The target is a YhbY family RNA-binding protein from a Spirochaetota bacterium.

Target sequence: MNSIPRKKIKYLKACAHGMKPVVLIGKNGLSQAVLNAIDEVLLSHELIKIKFIDCKEERRELAQQIVEKTGSSLVTMIGNVLIIYRQHPEAEKRQYELAAM

Starting nanobody, numbered sequentially rather than by an antibody scheme: EVQLVESGGGVVQPGGSLRLSCVASRIDVRIAIMAWYRQTPGNQRDWLATIAPLDVTVYADSVKGRFTVSRDNAKNTVYLQMNSLRPEDTALYYCRDKLRNYWGQGTLVTVSS

This is the structural model for those sequences.
């Protein structure tokens, strides 16, 4: 599910408005430890912010790699902040009502 | 820490209206993700509506066009306006701070003739 309908994107952007980044990614890019951390926070929160530090040229490619390697969906990228979403595999643990929208 | 107190429930005839209130403390409803749910005995809580920051709202199909979620930032309160009420809307209604996973104690709505 790499593409989210526009209405649901608007909702998820609004939900993320007051969130702080939970993962910081620097010039050393994506290690397996970083990917494991992203996977863990996606399981816990479904919707997260990731901040890129000192990697302005690489951040677009890094964002694509994150989405692909974690099976998440892009919500948006605002400056150096990436917002991604991945619904929990167990329906009863899902925090966002995207299916019922 | 966070407290959510629902009010405004009561007995109303079919076709009537009620407005529920959810007064929040120790959170700022302007930037919170606040949602309304309802529950009937023996069933899970059903999601009804969510209000996110920037006044973005979403509704379950079962209540679209009849229920409206809103907020009053000055009173730190979220509302659920319920119109065209039906007997099937009889339930215990809860508000929830979605990110912090706090629930109010609920307010009872009974729709009966």
């Amino acid at each position: 599910m790499n593409s989210i309908p526009r209405k649901k994107i608007k909702y998820l952007k609004a939900c993320a408005h007051g969130m702080k980044p939970v993962v910081l990614i620097g010039k050393n890019g994506l290690s397996q430890a970083v990917l494991n951390a992203i996977d863990e926070v996606l399981l816990s929160h479904e919707l997260i912010k990731i901040k890129f530090i000192d990697c302005k040229e690489e951040r677009r490619e890094l964002a694509q790699q994150i989405v692909e390697k974690t099976g998440s969906s892009l919500v948006t990228m605002i400056g150096n902040v990436l917002i991604i979403y991945r619904q929990h595999p167990e329906a009863e643990k899902r925090q966002y009502e995207l299916a019922a929208m | 820490e966070v407290q959510l107190v629902e009010s405004g429930g009561g007995v109303v005839q079919p076709g009537g209206s009620l407005r529920l209130s959810c007064v929040a403390s120790r959170i700022d409803v302007r930037i919170a993700i606040m949602a309304w749910y309802r529950q009937t005995p023996g069933n899970q809580r059903d999601w009804l509506a969510t209000i996110a920051p920037l006044d973005v709202t979403v509704y379950a199909d079962s209540v679209k066009g009849r229920f409206t979620v809103s907020r009053d930032n000055a009173k730190n309160t979220v509302y659920l306006q319920m119109n065209s009420l039906r007997p099937e809307d009889t339930a215990l209604y809860y508000c929830r701070d979605k990110l912090r996973n706090y629930w109010g104690q609920g307010t009872l709505v009974t729709v009966s003739s």

All structures and outcomes described here are computed predictions, not experimental measurements.

## Trial 1

Problem: How does the starting nanobody respond to Ala52Ser + Arg96Lys, in CDR2 and CDR3?

Solution: The pair is predicted to be severely damaging, so the start remains the running best. Ala52 rests against the target's Ala14, while Arg96 has no lasting contact. The variant cannot be placed reliably on the target, leaving the responsible change unknown.

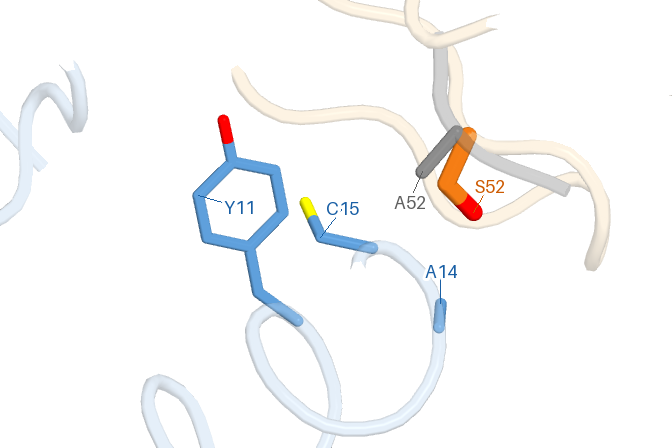
Ala52Ser on the earlier design's pose, near target Tyr11, Ala14 and Cys15, with the old side chain gray, the new one orange and target residues blue. These views use one predicted model apiece and draw its polar contacts as dashes; the text counts only contacts that most of the models share.

## Trial 2

Problem: What follows from Ile33Ser + Ala52Ser + Leu99Pro, one change in each CDR?

Solution: This set is also predicted to be severely damaging and is dropped. The original side chains touch the target's Cys15, Ala14 and Met19, respectively. Disturbing three nonpolar contacts at once may explain why no convincing pose emerges.

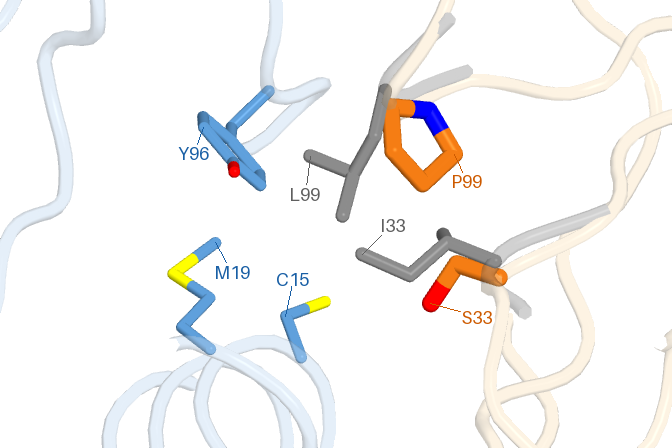
Leu99Pro and Ile33Ser on the earlier design's pose, with target Cys15, Met19 and Tyr96.

## Trial 3

Problem: How does Ala52Ser + Leu54Gly + Arg100Ser, spanning CDR2 and CDR3, compare with the start?

Solution: Predicted to be advantageous, this variant becomes the running best. Ser52 only grazes the target's Tyr11 and Cys15, Gly54 gives up leucine's contact with target His17, and binder position 100 has no stable partner before or after.

The nanobody also shifts. Its Ile33 moves from the target's Cys15 to Gln95 and Tyr96, and its Thr50 trades packing against target Tyr11 for a hydrogen bond to Glu97. The benefit probably comes from this new placement, though no single change can be credited.

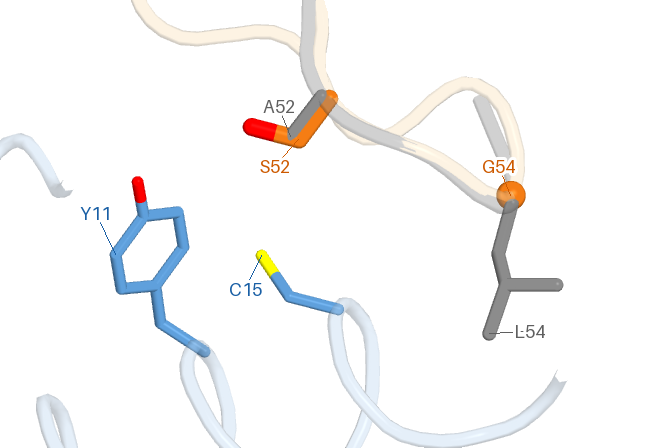
Ala52Ser and Leu54Gly, with the old binder laid onto the new pose, near target Tyr11 and Cys15.

## Trial 4

Problem: What does Pro53Ile + Val56Thr + Lys98Gln do to CDR2 and CDR3?

Solution: Severe damage is predicted, and the changes are discarded. In the running best, Pro53 brushes the target's Ala14 and Cys15, and Val56 lies against both and Tyr11. Lys98 forms a salt bridge with target Glu97, hydrogen bonds to the Arg94 backbone and touches Gln95. The variant lacks a reliable pose. Removing lysine's charge and putting a hydroxyl on a nonpolar patch are both plausible causes.

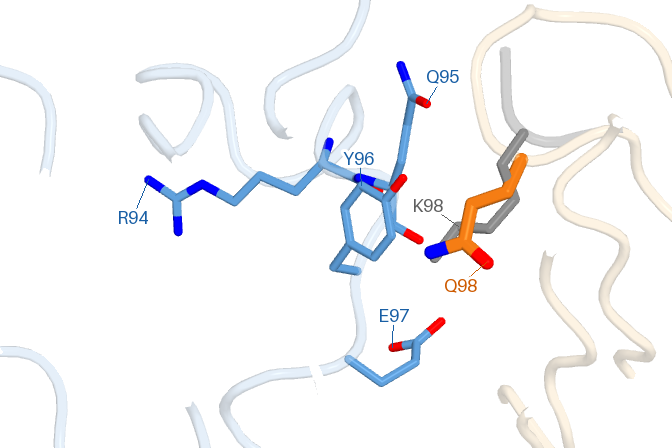
Lys98Gln on the earlier design's pose, with target Arg94, Gln95, Tyr96 and Glu97.

## Trial 5

Problem: What is the effect of Leu99Pro alone, in CDR3?

Solution: The change is predicted to be advantageous and joins the running best. Leucine only skims the target's Ser44, His45 and Gln95, whereas proline settles against Gln95. Its compact ring may fit better and stiffen the loop beside the binder's Lys98. The same change fared differently in trial 2, with other partners and another parent design.

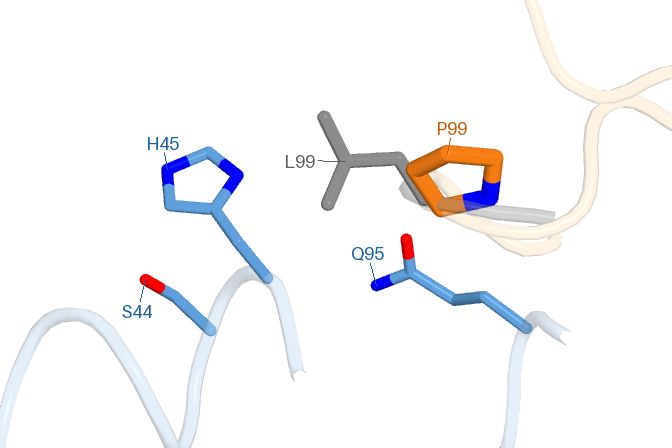
Leu99Pro beside target Ser44, His45 and Gln95.

## Trial 6

Problem: What happens when Ser52Ala + Ser100Arg restores two starting residues?

Solution: The reversal is predicted to be severely damaging, so both serines stay. Ala52 returns to the target's Ala14, and Arg100 finds no regular partner. The pose shifts, sending the binder's Ile33 from target Gln95 and Tyr96 back to Cys15 and breaking the bond between binder Thr50 and target Glu97. Since Gly54 is still present, at least one serine appears to support the newer placement.

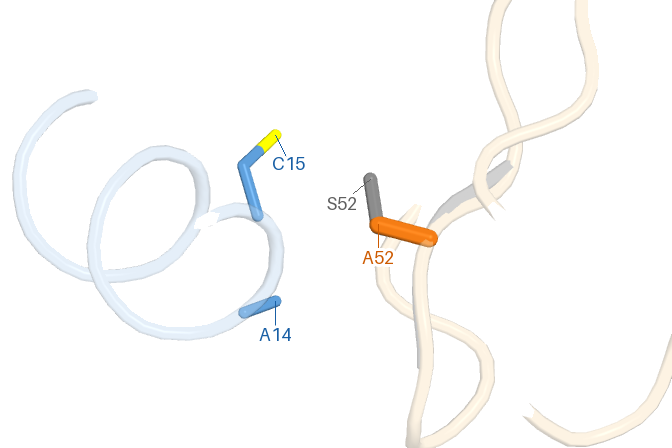
Ser52Ala, with the old binder laid onto the new pose, near target Ala14 and Cys15.

## Trial 7

Problem: How does CDR2 take Val56Leu?

Solution: This single change is predicted to be severely damaging and is not kept. Valine sits against Tyr11, Ala14 and Cys15 on a target helix, but with leucine no dependable pose is found. Both are hydrophobic, so shape is the likely issue: leucine branches farther from the backbone.

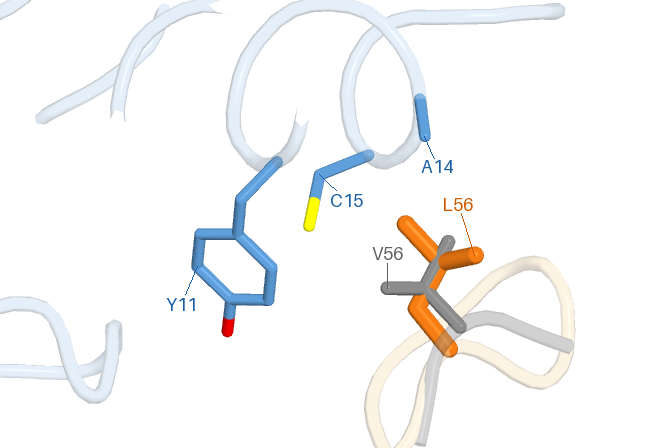
Val56Leu beside target Tyr11, Ala14 and Cys15.

## Trial 8

Problem: What comes of Ile33Ser + Val56Ile, in CDR1 and CDR2?

Solution: Together they are predicted to be advantageous, giving a new running best. Where Ile33 leaned on the target's Gln95 and Tyr96, Ser33 nestles against Gln95 and forms hydrogen bonds involving each residue's backbone. Ile56 keeps valine's three helix contacts and, unlike leucine, its branching next to the backbone.

The binder's Ser52 and Pro53 now reach target Tyr96, and Pro53 also meets Met19, although binder Trp47 leaves target Ala100. The smaller serine may let the loops close in, but the two changes are not separated here.

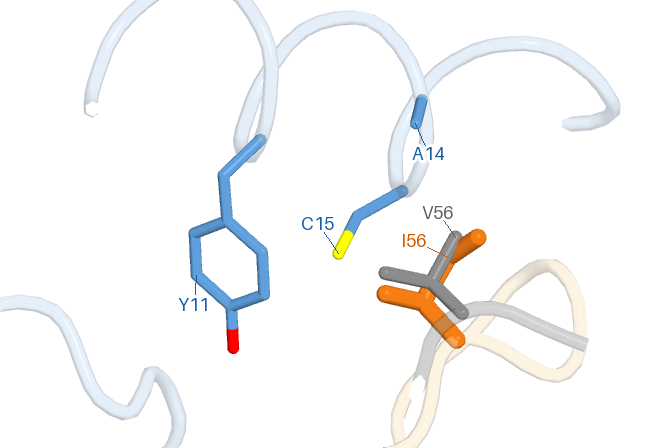
Val56Ile beside target Tyr11, Ala14 and Cys15.

## Trial 9

Problem: Where does Ile31Ser + Pro53Ala + Arg96Pro, touching all three CDRs, lead?

Solution: The prediction is severe damage, and the running best stands. In that design, Ile31 lightly touches the target's Gln95, Pro53 rests on Met19 and Tyr96, and Arg96 hydrogen bonds to the backbone of target Glu92. No trustworthy pose survives the changes. Alanine offers less packing surface and proline cannot donate that bond, so either could contribute.

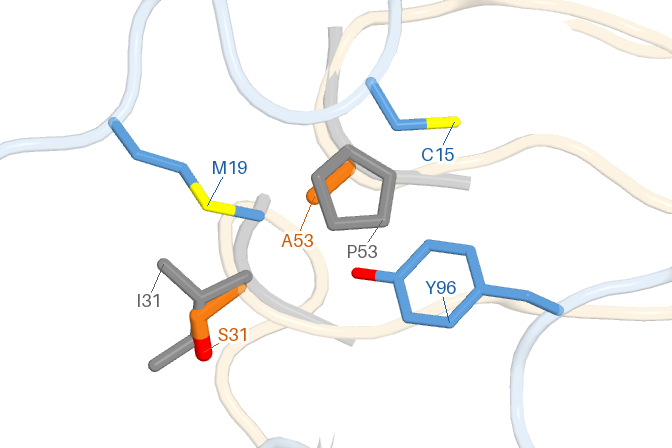
Pro53Ala and Ile31Ser on the earlier design's pose, with target Cys15, Met19 and Tyr96.

## Trial 10

Problem: How does the running best fare with Ser33Arg + Ser52Asp + Arg96Leu, again across all three CDRs?

Solution: The combination is predicted to be severely damaging and is set aside. Arg33 hydrogen bonds to the target's Gln95 and Tyr96 but lacks serine's backbone bonds. Asp52 leaves target Tyr96 for Tyr11 and Cys15, hydrogen bonding to Tyr11, and Leu96 loses the link to target Glu92.

As the pose shifts, the binder's framework residues Tyr37 and Trp47 gain contacts, but its Thr50 and Pro53 release target Glu97 and Met19, respectively. The new interactions apparently do not repay the losses.

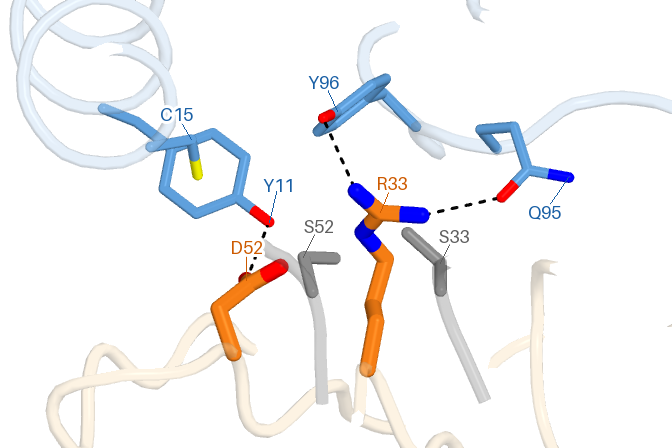
Ser52Asp and Ser33Arg with target Tyr11, Cys15, Gln95 and Tyr96.

## Trial 11

Problem: What is the result of Pro99Thr + Ser100Arg + Asn101Phe, three neighbors in CDR3?

Solution: The trio is predicted to be severely damaging and goes no further. Phe101 lies against the target's Lys93, which asparagine only brushed, but Thr99 loosens proline's contact with Gln95, and Arg100 makes no lasting contact. The binder's Ser33 loses a backbone bond to target Gln95, and its Ser52 and Pro53 leave Tyr96. Altering CDR3 thus seems to unsettle the other loops.

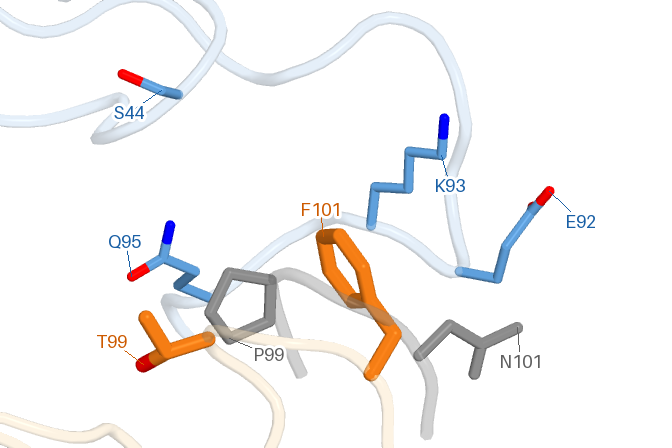
Pro99Thr and Asn101Phe with target Ser44, Glu92, Lys93 and Gln95.

## Trial 12

Problem: What does Val58Ile + Arg96His + Pro99Arg, in CDR2 and CDR3, bring?

Solution: Severe damage is predicted, so none is retained. Val58 sits among the target's Tyr11, Glu97 and Met101, while Arg96 and Pro99 hold its Glu92 and Gln95, respectively. The variant's placement is too uncertain to show whether crowding at binder position 58 or the altered CDR3 matters more.

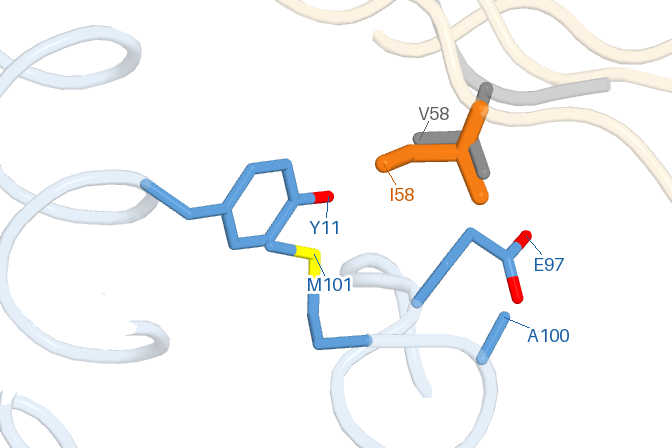
Val58Ile on the earlier design's pose, with target Tyr11, Glu97, Ala100 and Met101.

## Trial 13

Problem: What does Asn101Arg do by itself in CDR3?

Solution: It is predicted to be severely damaging, and asparagine stays. Asn101 just reaches the target's Glu92 and Lys93, whereas arginine engages neither consistently. Binder Trp47 regains target Ala100, but Ser33, Ser52 and Pro53 suffer the same losses as in trial 11. That trial also put a bulky residue here, so size may matter, although the local contacts do not explain so large an effect.

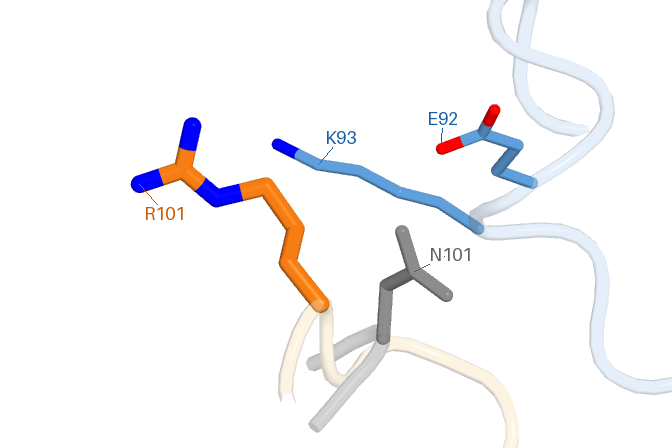
Asn101Arg beside target Glu92 and Lys93.

## Trial 14

Problem: How does CDR1 respond to Ile31Asn + Ser33Ile?

Solution: The pair is predicted to be damaging, though less so than the other setbacks, and is not adopted. Asn31 loses a faint contact with the target's Gln95. Ile33 lies against Gln95 and Tyr96 without serine's hydrogen bonds. Binder Ser52 and Pro53 lose the contacts gained in trial 8 even though Ile56 remains. This suggests that Ser33 enables them, but Asn31 could share the blame.

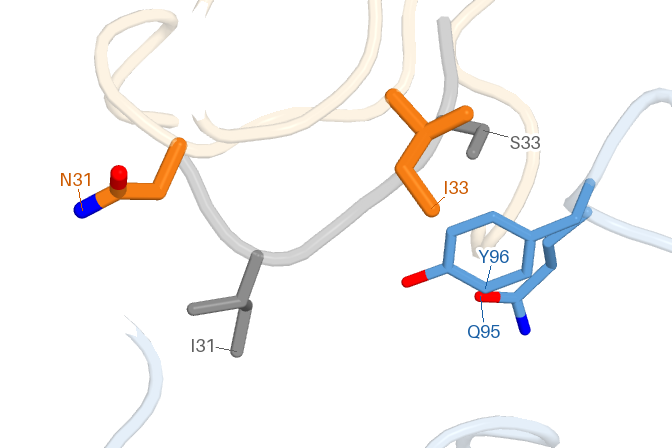
Ser33Ile and Ile31Asn with target Gln95 and Tyr96.

## Trial 15

Problem: What follows from Pro53Leu alone, in CDR2?

Solution: Leucine is predicted to be severely damaging, so proline remains. It preserves the contact with the target's Met19 but not Tyr96. Binder Ser52 also leaves Tyr96, and Ser33 loses a backbone bond to target Gln95. Proline's ring probably shapes the loop, consistent with the setbacks of variants carrying isoleucine or alanine here.

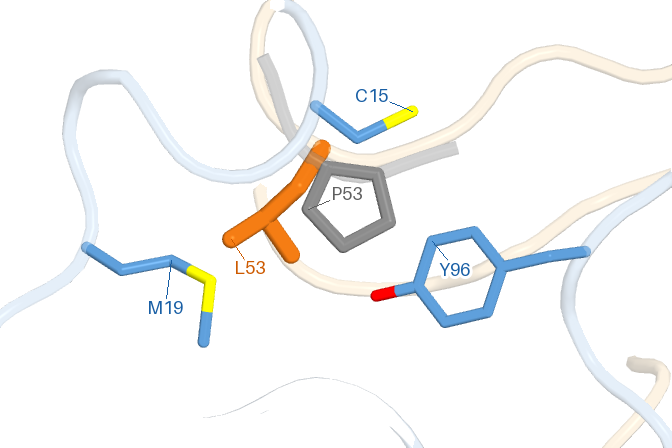
Pro53Leu beside target Cys15, Met19 and Tyr96.

## Trial 16

Problem: What is the effect of Arg96Leu on its own, in CDR3?

Solution: The change is predicted to be severely damaging and is left out. Arginine hydrogen bonds to the backbone of the target's Glu92, while leucine's shorter, nonpolar side chain holds no contact. That bond likely helps anchor CDR3, and its loss could account for much of trial 10's result.

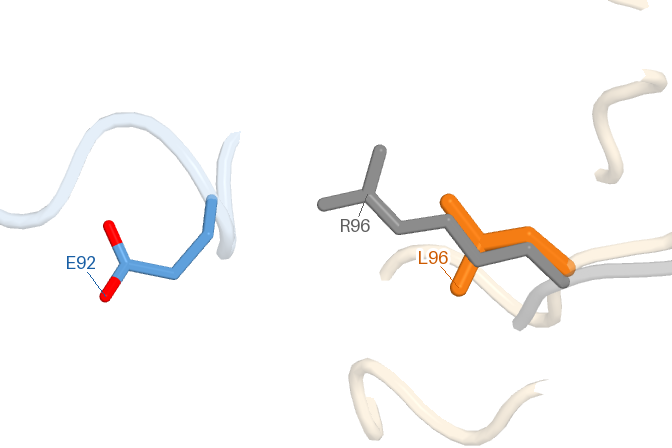
Arg96Leu beside target Glu92.

## What the target wants

The best design overall comes from trial 8 and carries Ile33Ser + Ala52Ser + Leu54Gly + Val56Ile + Leu99Pro + Arg100Ser. It is predicted to be far better than the start, with a confidently modelled interface.

Final sequence: EVQLVESGGGVVQPGGSLRLSCVASRIDVRIASMAWYRQTPGNQRDWLATISPGDITVYADSVKGRFTVSRDNAKNTVYLQMNSLRPEDTALYYCRDKPSNYWGQGTLVTVSS

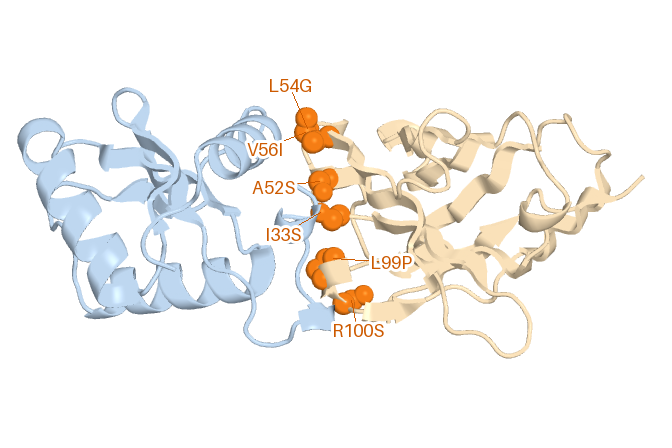
The whole final complex, with the target pale blue, the binder pale orange and side chains that differ from the start as orange spheres.

The predictions favor a binder that grips the target's stretch from Glu92 to Glu97 through polar bonds and close packing. Long, positive side chains suit binder positions 96 and 98: Arg96 reaches the Glu92 backbone, and Lys98 pairs with Glu97 and bonds to the Arg94 backbone. The binder's Thr50 adds a hydrogen bond to target Glu97, with Trp47 alongside. Compact residues fit around target Gln95 and Tyr96, namely Ser33 and Pro99 at the former and Ser52 and Pro53 at the latter, with Pro53 also touching Met19.

On the target helix bearing Tyr11, Ala14 and Cys15, the predictions favor hydrophobic side chains branched next to the backbone, as in Ile56, with Val58 also covering Tyr11.

On their own, the binder changes Pro53Leu, Val56Leu, Arg96Leu and Asn101Arg are each predicted to be severely damaging and are best avoided. Evidence against Lys98Gln, Ser100Arg and bulky residues at binder position 33 comes only from combined changes and is less certain.